The target is a TetR family transcriptional regulator from Bacillales, possibly just one domain of it: MLRASRKQELKERIFAQSIKLFKEKGFDNVTVEEITQACGIAKGTFYNYFPKKEAVLLHLAVSQLESVHETIQNNKNMPDLKQQLLHLFSNLFHQYAEQPDMVRLVVSEMMRADMFINAEIRIIEKFRQALTALLDDAKNKGQLTTQAVSEDIAAVLTGVYFNSLMIWLSAGTDAIQIETLFQRHFDIVWEGIHPGGAVKQ

The starting binder is a nanobody, numbered sequentially along its chain: QVQLQESGGGLVQSGGSLRLSCAASRNISKLFDMGWYRQAPGNQRELVASIFSLDIPAYVDSVKGRFTISRDIAENTVYLQMNSLNPEDTAVYYCKGQRPGIFGKTNYWGKGTQVTVSS

In silico complex, binder last:
């Protein structure tokens, strides 16, 4: 009965109500039962979308990891590594840019809930692993010839991304043009790992 | 809902040029990923070109150097300039828009425009 767009709309509503309750009462003080009552849904419906209450706060990180995997798969036929990487990160910023106030709210609630640090770190590690695999594949194809270790490149690019994201989220309701900022910082890294750059390894 | 309408297709001689336009029924955000796909008879629809934020384009190998994708936000229109056409470029060309989101992407497709390249 539910179409894909209606299923997405319900997931969005459950997410928004959950985050609202977390802000009002604190994460630890909100139960799944309270969330389902606020949404007018059964407990089973909540669990169809979020396997546990904690998954609501981790949704942003999980969504971004899924976007990375999807983008890498879809871009296998793009020969320009620089464009592949810029598109990958552009997709991540765009996921957040449509709903910046909700993203800020979720990040704020995650910072208040100390217990999520390890789960978030594991997702970030998977993000770096996906980038490492992309860079290793690029080296195997001759698209990248640097002697820099792929894991280090992935870690630096991950750091550049999170720096840009934090700047954007801190800039109030009208974000800095985050993609322009990211591209300038990316270009510094790229020059360091590409022939003809200012700094070589 | 966004509705996409392609135009600019037609018959052209090998070596010739065409410019496709994709007009949107509402304001196309700079944040939408836009693209062109094509489908020849008996084949699957395939990506031709995409345009992302900061107007960063991407092309498949078979059209690189010959095709240029561009976007005019003020006119709600995406373009595909096709140069040095050959008969293998003959297909129905479709515009695709992709609205981003933290709960998934929403895809919009145009109805297509026929491009035919004669020998």
């Amino acid at each position: 009965m539910l179409r894909a767009s209606r299923k997405q709309e319900l997931k969005e509503r459950i997410f928004a109500q959950s985050i609202k309750l977390f802000k009002e009462k604190g994460f630890d003080n909100v139960t799944v039962e309270e969330i389902t009552q606020a949404c007018g849904i059964a407990k089973g419906t909540f669990y169809n979308y979020f396997p546990k209450k904690e998954a609501v706060l981790l949704h942003l990180a999980v969504s971004q990891l899924e976007s990375v995997h999807e983008t890498i798969q879809n871009n296998k036929n793009m020969p320009d590594l620089k464009q592949q990487l810029l598109h990958l990160f552009s997709n991540l910023f765009h996921q957040y840019a449509e709903q910046p106030d909700m993203v800020r709210l979720v990040v704020s609630e995650m910072m208040r809930a100390d217990m999520f640090i390890n789960a978030e770190i594991r997702i970030i590690e998977k993000f770096r692993q996906a980038l490492t695999a992309l860079l290793d594949d690029a080296k195997n194809k001759g698209q990248l010839t640097t002697q820099a270790v792929s894991e280090d490149i992935a870690a630096v690019l991950t750091g550049v991304y999170f720096n840009s994201l934090m700047i954007w989220l801190s800039a109030g309701t009208d974000a800095i043009q985050i993609e322009t900022l990211f591209q300038r910082h990316f270009d510094i890294v790229w020059e360091g790992i590409h022939p003809g750059g200012a700094v070589k390894q | 809902q966004v509705q996409l309408q392609e135009s600019g297709g037609g018959l052209v001689q090998s070596g010739g040029s065409l410019r496709l336009s994709c007009a949107a029924s509402r304001n196309i955000s700079k944040l939408f990923d836009m693209g062109w796909y094509r489908q020849a008879p008996g084949n699957q629809r395939e990506l031709v070109a995409s345009i992302f934020s900061l107007d960063i384009p991407a092309y498949v190998d078979s059209v690189k150097g010959r095709f240029t994708i561009s976007r005019d936000i003020a006119e709600n229109t995406v373009y595909l300039q096709m140069n040095s056409l050959n008969p293998e470029d003959t297909a129905v060309y479709y515009c695709k828009g992709q609205r981003p989101g933290i709960f998934g992407k929403t895809n919009y497709w145009g109805k297509g425009t026929q491009v035919t390249v004669s020998s």

All structures and binding effects here come from computed models of the complex, not from measurement.

The first candidate changes the binder's leucine 31 to glutamate in CDR1. The leucine packs against the target's His94 and Ala97, and its backbone hydrogen-bonds to His94. Predicted affinity falls relative to the starting design, our baseline. No reliable docking emerges, perhaps because a charge suits this small nonpolar contact poorly.

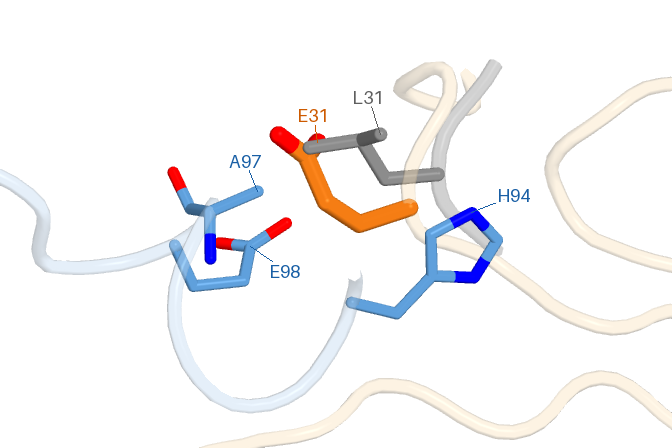
Leucine 31 to glutamate near the target's His94, Ala97 and Glu98, with the old side chain gray, the new orange and target residues blue. The close-ups each come from a single predicted structure, whose polar contacts are dashed; a bond that most other predictions lack is treated as absent in the text.

Next come lysine 30 to arginine in CDR1 and proline 100 to leucine in CDR3. The lysine grazes the target's His94, while the proline rests on His94 and Glu98. According to the prediction, the binder holds the target less well. Its placement is uncertain, and either edit could be responsible.

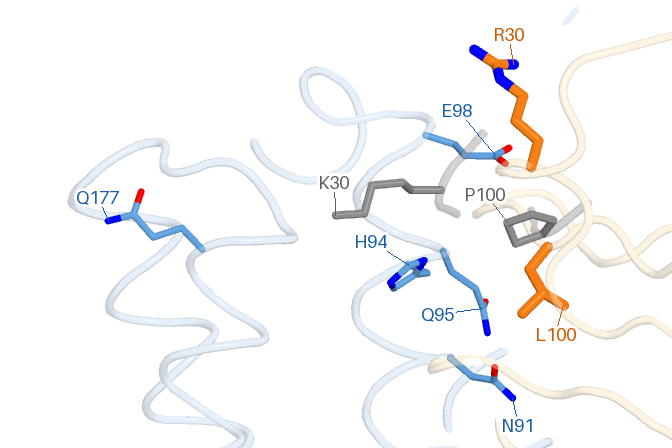
Lysine 30 to arginine and proline 100 to leucine, with the target's His94 and Glu98.

Proline 100 to histidine alters that same contact with the target's His94 and Glu98 on its own. The binder ends up binding worse in the model, with no dependable pose. Since both replacements remove the proline ring, its restraint on the loop may matter.

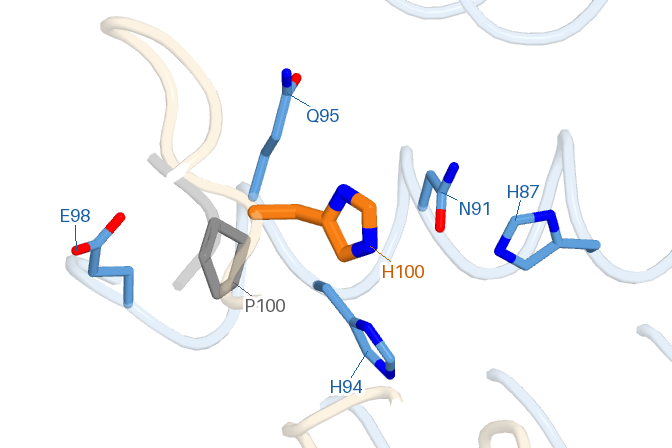
Proline 100 to histidine, with the target's His94, Gln95 and Glu98.

In CDR2, phenylalanine 52 to tyrosine is paired with serine 53 to arginine. The phenylalanine lies against the target's His87, and the serine hydrogen-bonds to Ser90, His94 and Glu179. The predicted hold loosens. The model cannot place the binder convincingly; arginine may crowd the serine's polar niche, though the tyrosine could contribute.

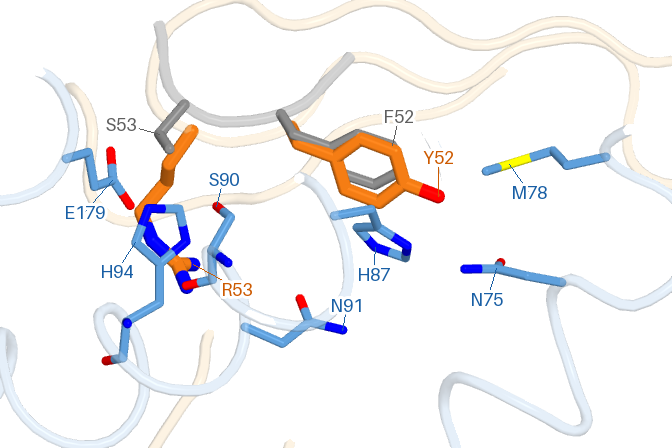
Phenylalanine 52 to tyrosine and serine 53 to arginine, with the target's His87, Ser90, His94 and Glu179.

Back in CDR1, we have serine 29 to isoleucine with leucine 31 to alanine. The serine brushes the target's Glu98, and the leucine covers His94 and Ala97. Computed affinity decreases, and the docking is unresolved. Lost leucine packing would fit both substitutions at 31, but is not isolated here.

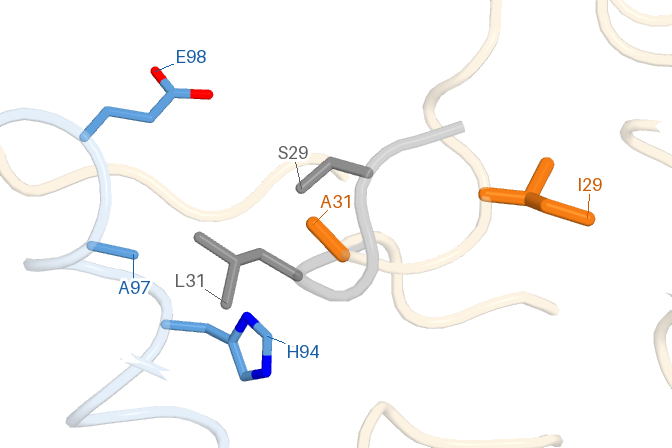
Serine 29 to isoleucine and leucine 31 to alanine, with the target's His94, Ala97 and Glu98.

Glycine 101 to serine and phenylalanine 103 to isoleucine both lie in CDR3. The glycine skims the target's Gln95, while the phenylalanine spreads across Gln8, Lys11, Glu12, Phe15 and His59. The pair is predicted to hold the target less well. Without a trustworthy pose, altered loop shape and altered packing cannot be told apart.

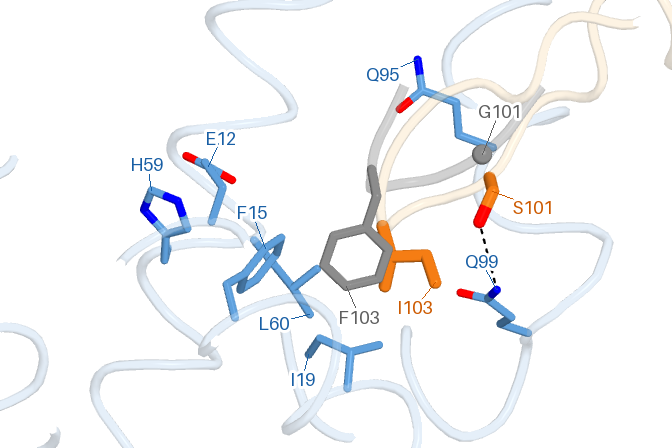
Glycine 101 to serine and phenylalanine 103 to isoleucine, with the target's Glu12, Phe15, His59 and Gln95.

Isoleucine 56 to tyrosine enlarges a CDR2 residue in light contact with the target's Gln83, Leu86 and Gln183. Modelled binding comes out worse, with no settled orientation. The ring may be too bulky here.

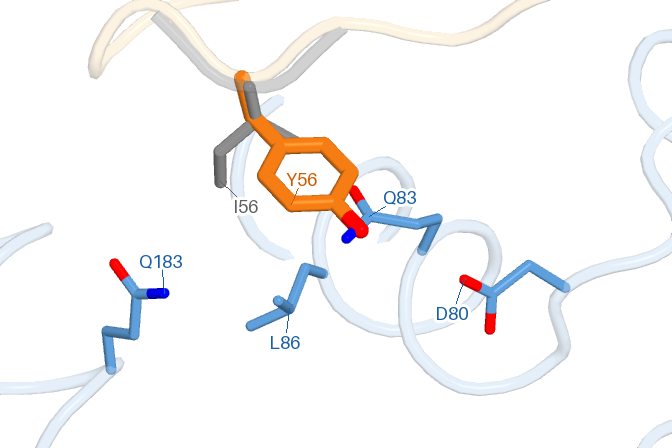
Isoleucine 56 to tyrosine, with the target's Gln83, Leu86 and Gln183.

Isoleucine 102 to methionine changes a well-embedded CDR3 residue, which packs against the target's Phe15, Leu60, Gln95, Tyr96 and Gln99 and hydrogen-bonds through its backbone to His59 and Ser63. The predicted hold is essentially unchanged, so the baseline stays. Methionine keeps Leu60, Tyr96, Gln99 and the His59 bond, loses Phe15 and Ser63, and meets Gln95 backbone to backbone. This pocket seems to accept either hydrophobic shape.

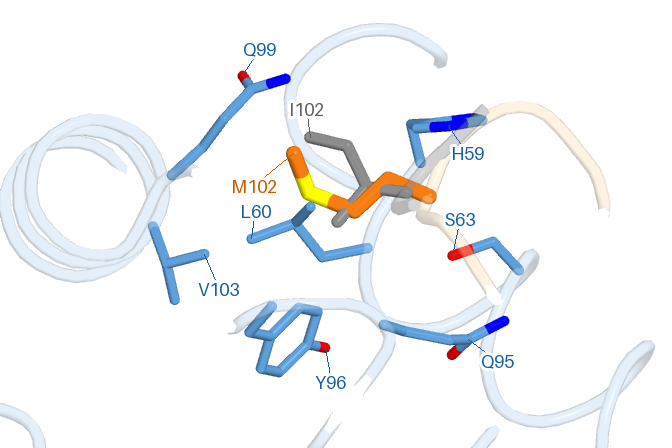
Isoleucine 102 to methionine, with the target's His59, Leu60, Gln95, Tyr96 and Gln99.

Lysine 30 to glycine removes a CDR1 side chain that only grazes the target's His94. Predicted affinity drops, and the pose becomes unreliable. So faint a contact hardly explains that.

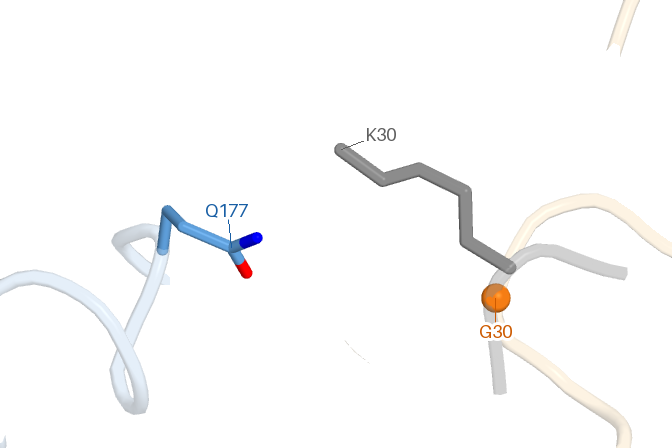
Lysine 30 to glycine, with the target's Gln177.

Aspartate 33 to threonine, also in CDR1, replaces an acid on the fringe of the target's His87, Asn91 and His94. The prediction makes the binder worse at holding on and offers no credible docking. The charge may matter more than these slight contacts suggest.

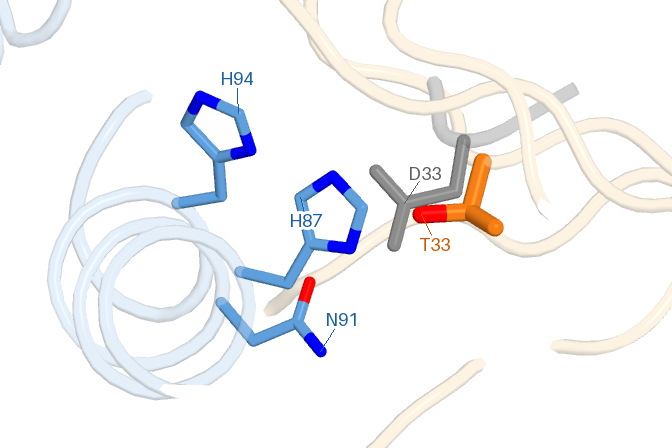
Aspartate 33 to threonine, with the target's His87, Asn91 and His94.

Phenylalanine 52 to leucine and phenylalanine 103 to proline remove the rings lying on the target's His87 and on its patch around Phe15 and His59, respectively. Computed binding ends up worse. The complex is too uncertain to show which edit is responsible.

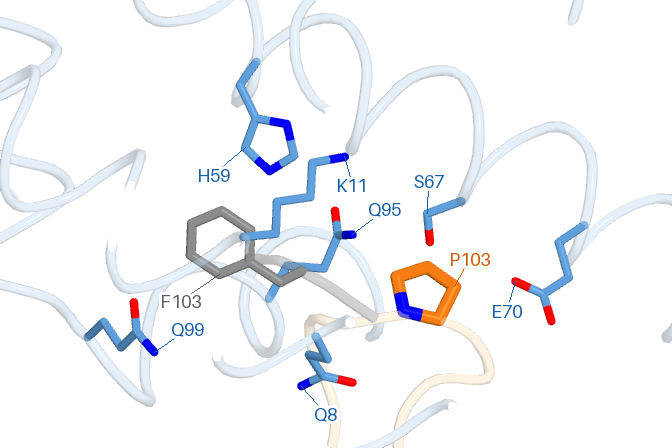
Phenylalanine 103 to proline, with the target's Gln8, Lys11 and His59.

Another candidate combines proline 57 to lysine in CDR2 with phenylalanine 103 to serine. The proline just reaches the target's Gln83, and the phenylalanine covers the Phe15 patch. The modelled hold stays about the same, and neither edit is kept. Lys57 remains peripheral, while Ser103 hydrogen-bonds to the target's His59 and, through its backbone, to Glu12. These bonds may make up for the missing ring.

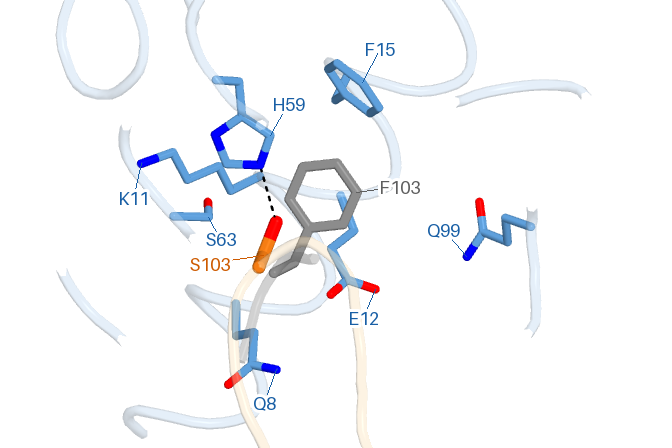
Phenylalanine 103 to serine, with the target's Glu12, Phe15 and His59.

Proline 57 to isoleucine comes with arginine 99 to lysine in CDR3. The old residues make only glancing contact, with the target's Gln83 and Glu98 respectively. Predicted affinity increases, and both edits enter the baseline. Ile57 merely brushes the target's Pro79, but Lys99 packs against Glu98 and forms a salt bridge with it. That better-placed charge is the likelier cause, although neither edit is tested alone.

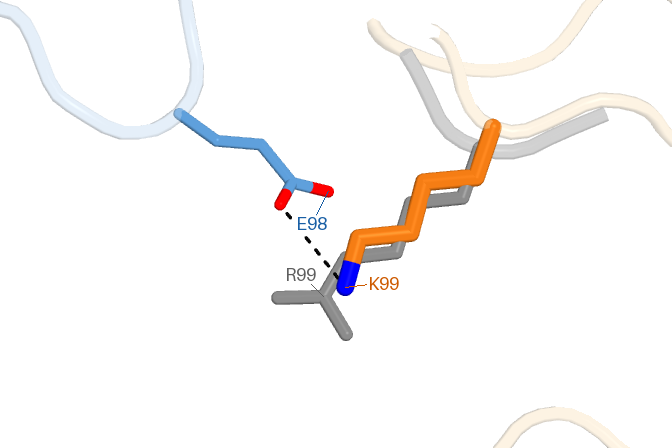
Arginine 99 to lysine, with the target's Glu98.

On this baseline we try aspartate 33 to serine with lysine 105 to phenylalanine in CDR3. The aspartate sits at the edge of the target's His87 and Asn91, and the lysine skims Glu70. The binder is predicted to hold far less well, and no reliable pose remains. Each edit removes a charge, and either loss might matter.

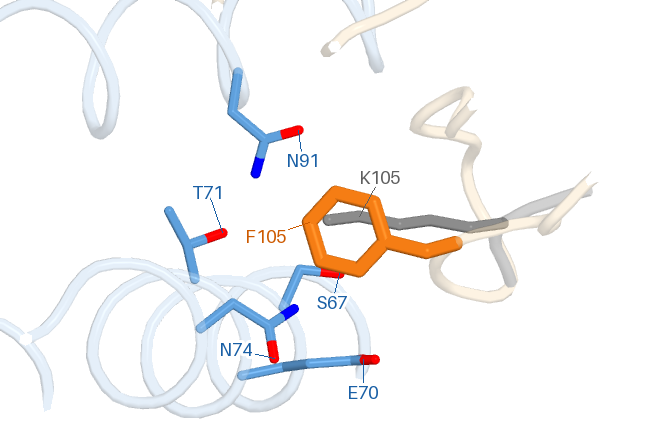
Aspartate 33 to serine and lysine 105 to phenylalanine, with the target's Glu70 and Asn91.

Aspartate 33 to glutamate lengthens that acid beside the target's His87 and Asn91 by one carbon. Modelled binding ends up far better, and this becomes the baseline. Yet Glu33 makes no consistent contact with the target. Elsewhere, the binder's Ile56 gains packing on His87, and its Ser53 loses the bond to Ser90. The effect may be indirect, through how the loops sit; the contacts do not explain its size.

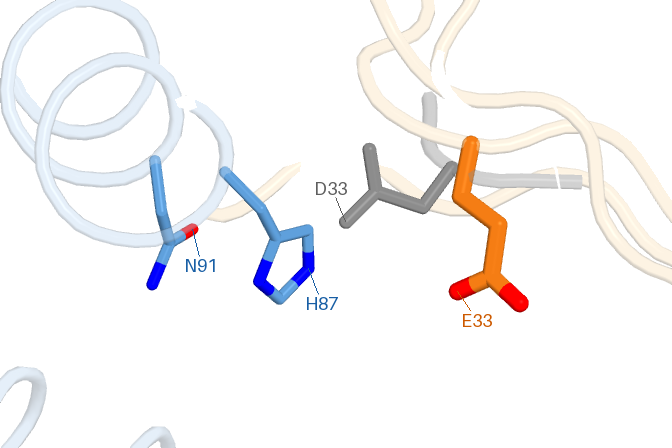
Aspartate 33 to glutamate, with the target's His87 and Asn91.

Phenylalanine 103 to isoleucine now appears alone, replacing a ring that lies on the target's Lys11, Glu12, Phe15 and His59. The predicted hold loosens sharply. Ile103 keeps only Glu12, and the binder's Gly101 bond and Ile102 packing with the target's Gln95 are lost. Ile102 picks up the target's Phe15 and Met102, and the binder's Leu47 reaches Asn77, evidently without compensating. Isoleucine supplies neither the ring's broad face nor serine's hydroxyl, which may let the loop shift.

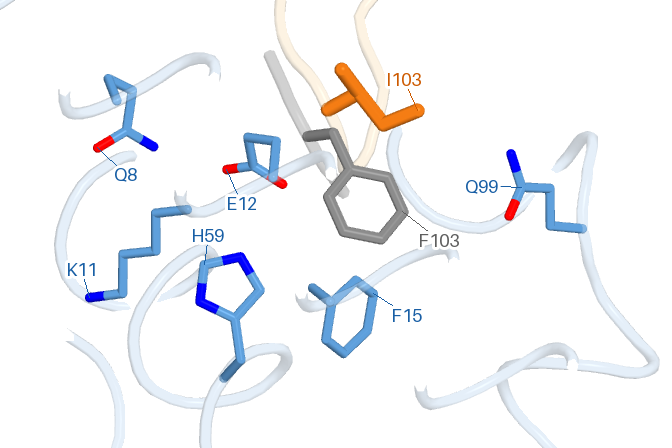
Phenylalanine 103 to isoleucine, with the target's Lys11, Glu12, Phe15 and His59.

Serine 53 to proline is combined with phenylalanine 103 to glycine. The serine hydrogen-bonds to the target's His94 and Glu179, and the phenylalanine covers the Phe15 patch. Computed affinity falls far below the baseline. Pro53 only packs on His94, and Gly103 makes just a backbone bond to Gln8. CDR3 also loses Pro100's packing and Gly101's bond with the target's Gln95, along with Ile102's bond to His59. Both loops appear to lose anchorage, so the edits may share the cost.

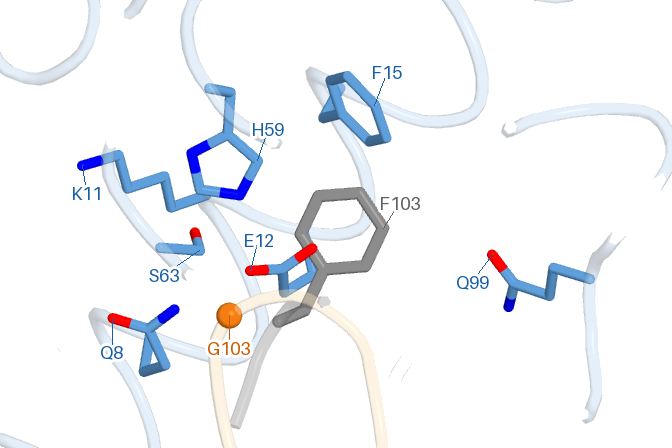
Phenylalanine 103 to glycine, with the target's Gln8, Phe15 and His59.

Glycine 104 to aspartate adds a charge where CDR3 lightly meets the target's Gln8. According to the prediction, the binder holds the target far less well. Asp104 forms a salt bridge with the target's Lys23, Phe103 moves onto Ile19 and Lys23, and Ile102's backbone bonds to Gln64. Meanwhile Pro100 and Gly101 let go of the target's Gln95, and Ile102 loses its His59 bond. The loop seems displaced, at a cost the new salt bridge cannot repay.

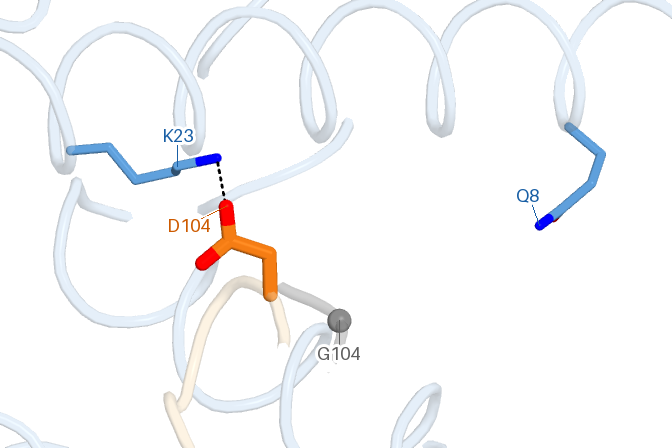
Glycine 104 to aspartate, with the target's Gln8 and Lys23.

The best design carries aspartate 33 to glutamate, proline 57 to isoleucine and arginine 99 to lysine. It is predicted to bind far better than the start, with a confidently modelled interface: QVQLQESGGGLVQSGGSLRLSCAASRNISKLFEMGWYRQAPGNQRELVASIFSLDIIAYVDSVKGRFTISRDIAENTVYLQMNSLNPEDTAVYYCKGQKPGIFGKTNYWGKGTQVTVSS

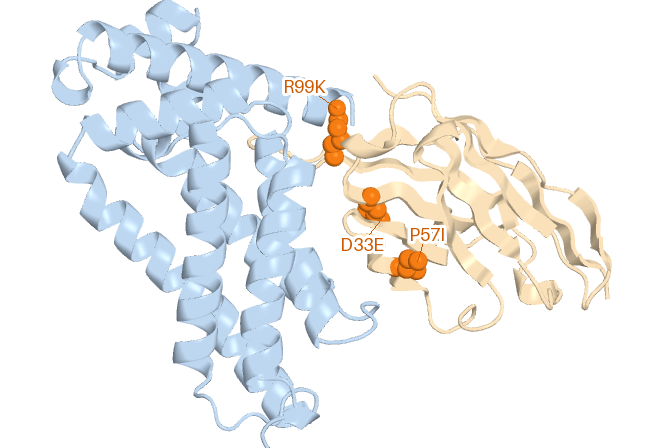
The final complex, with the target pale blue, the binder pale orange and the changed side chains as orange spheres.

The predictions favor a binder whose CDR3 stays seated against the target's His59 and Gln95. That means proline at 100, glycine at 101 and 104, and isoleucine or methionine at 102 to fill the pocket by the target's Leu60 and Tyr96. Phenylalanine suits 103, although serine is tolerated alongside lysine at 57. The binder's Lys99 and Lys105 pair with the target's Glu98 and Glu70.

Around the target's His87 and His94, the models favor packing from the binder's Phe32, Phe52 and Ile56, with a small hydrogen-bonding serine at 53 and Leu54 resting on the target's Glu179 and Gln183. They also prefer leucine at 31, lysine at 30 and an acid at 33, especially glutamate. They argue against tyrosine at 56, against isoleucine at 103, and against any new contact that pulls CDR3 away from the target's Gln95.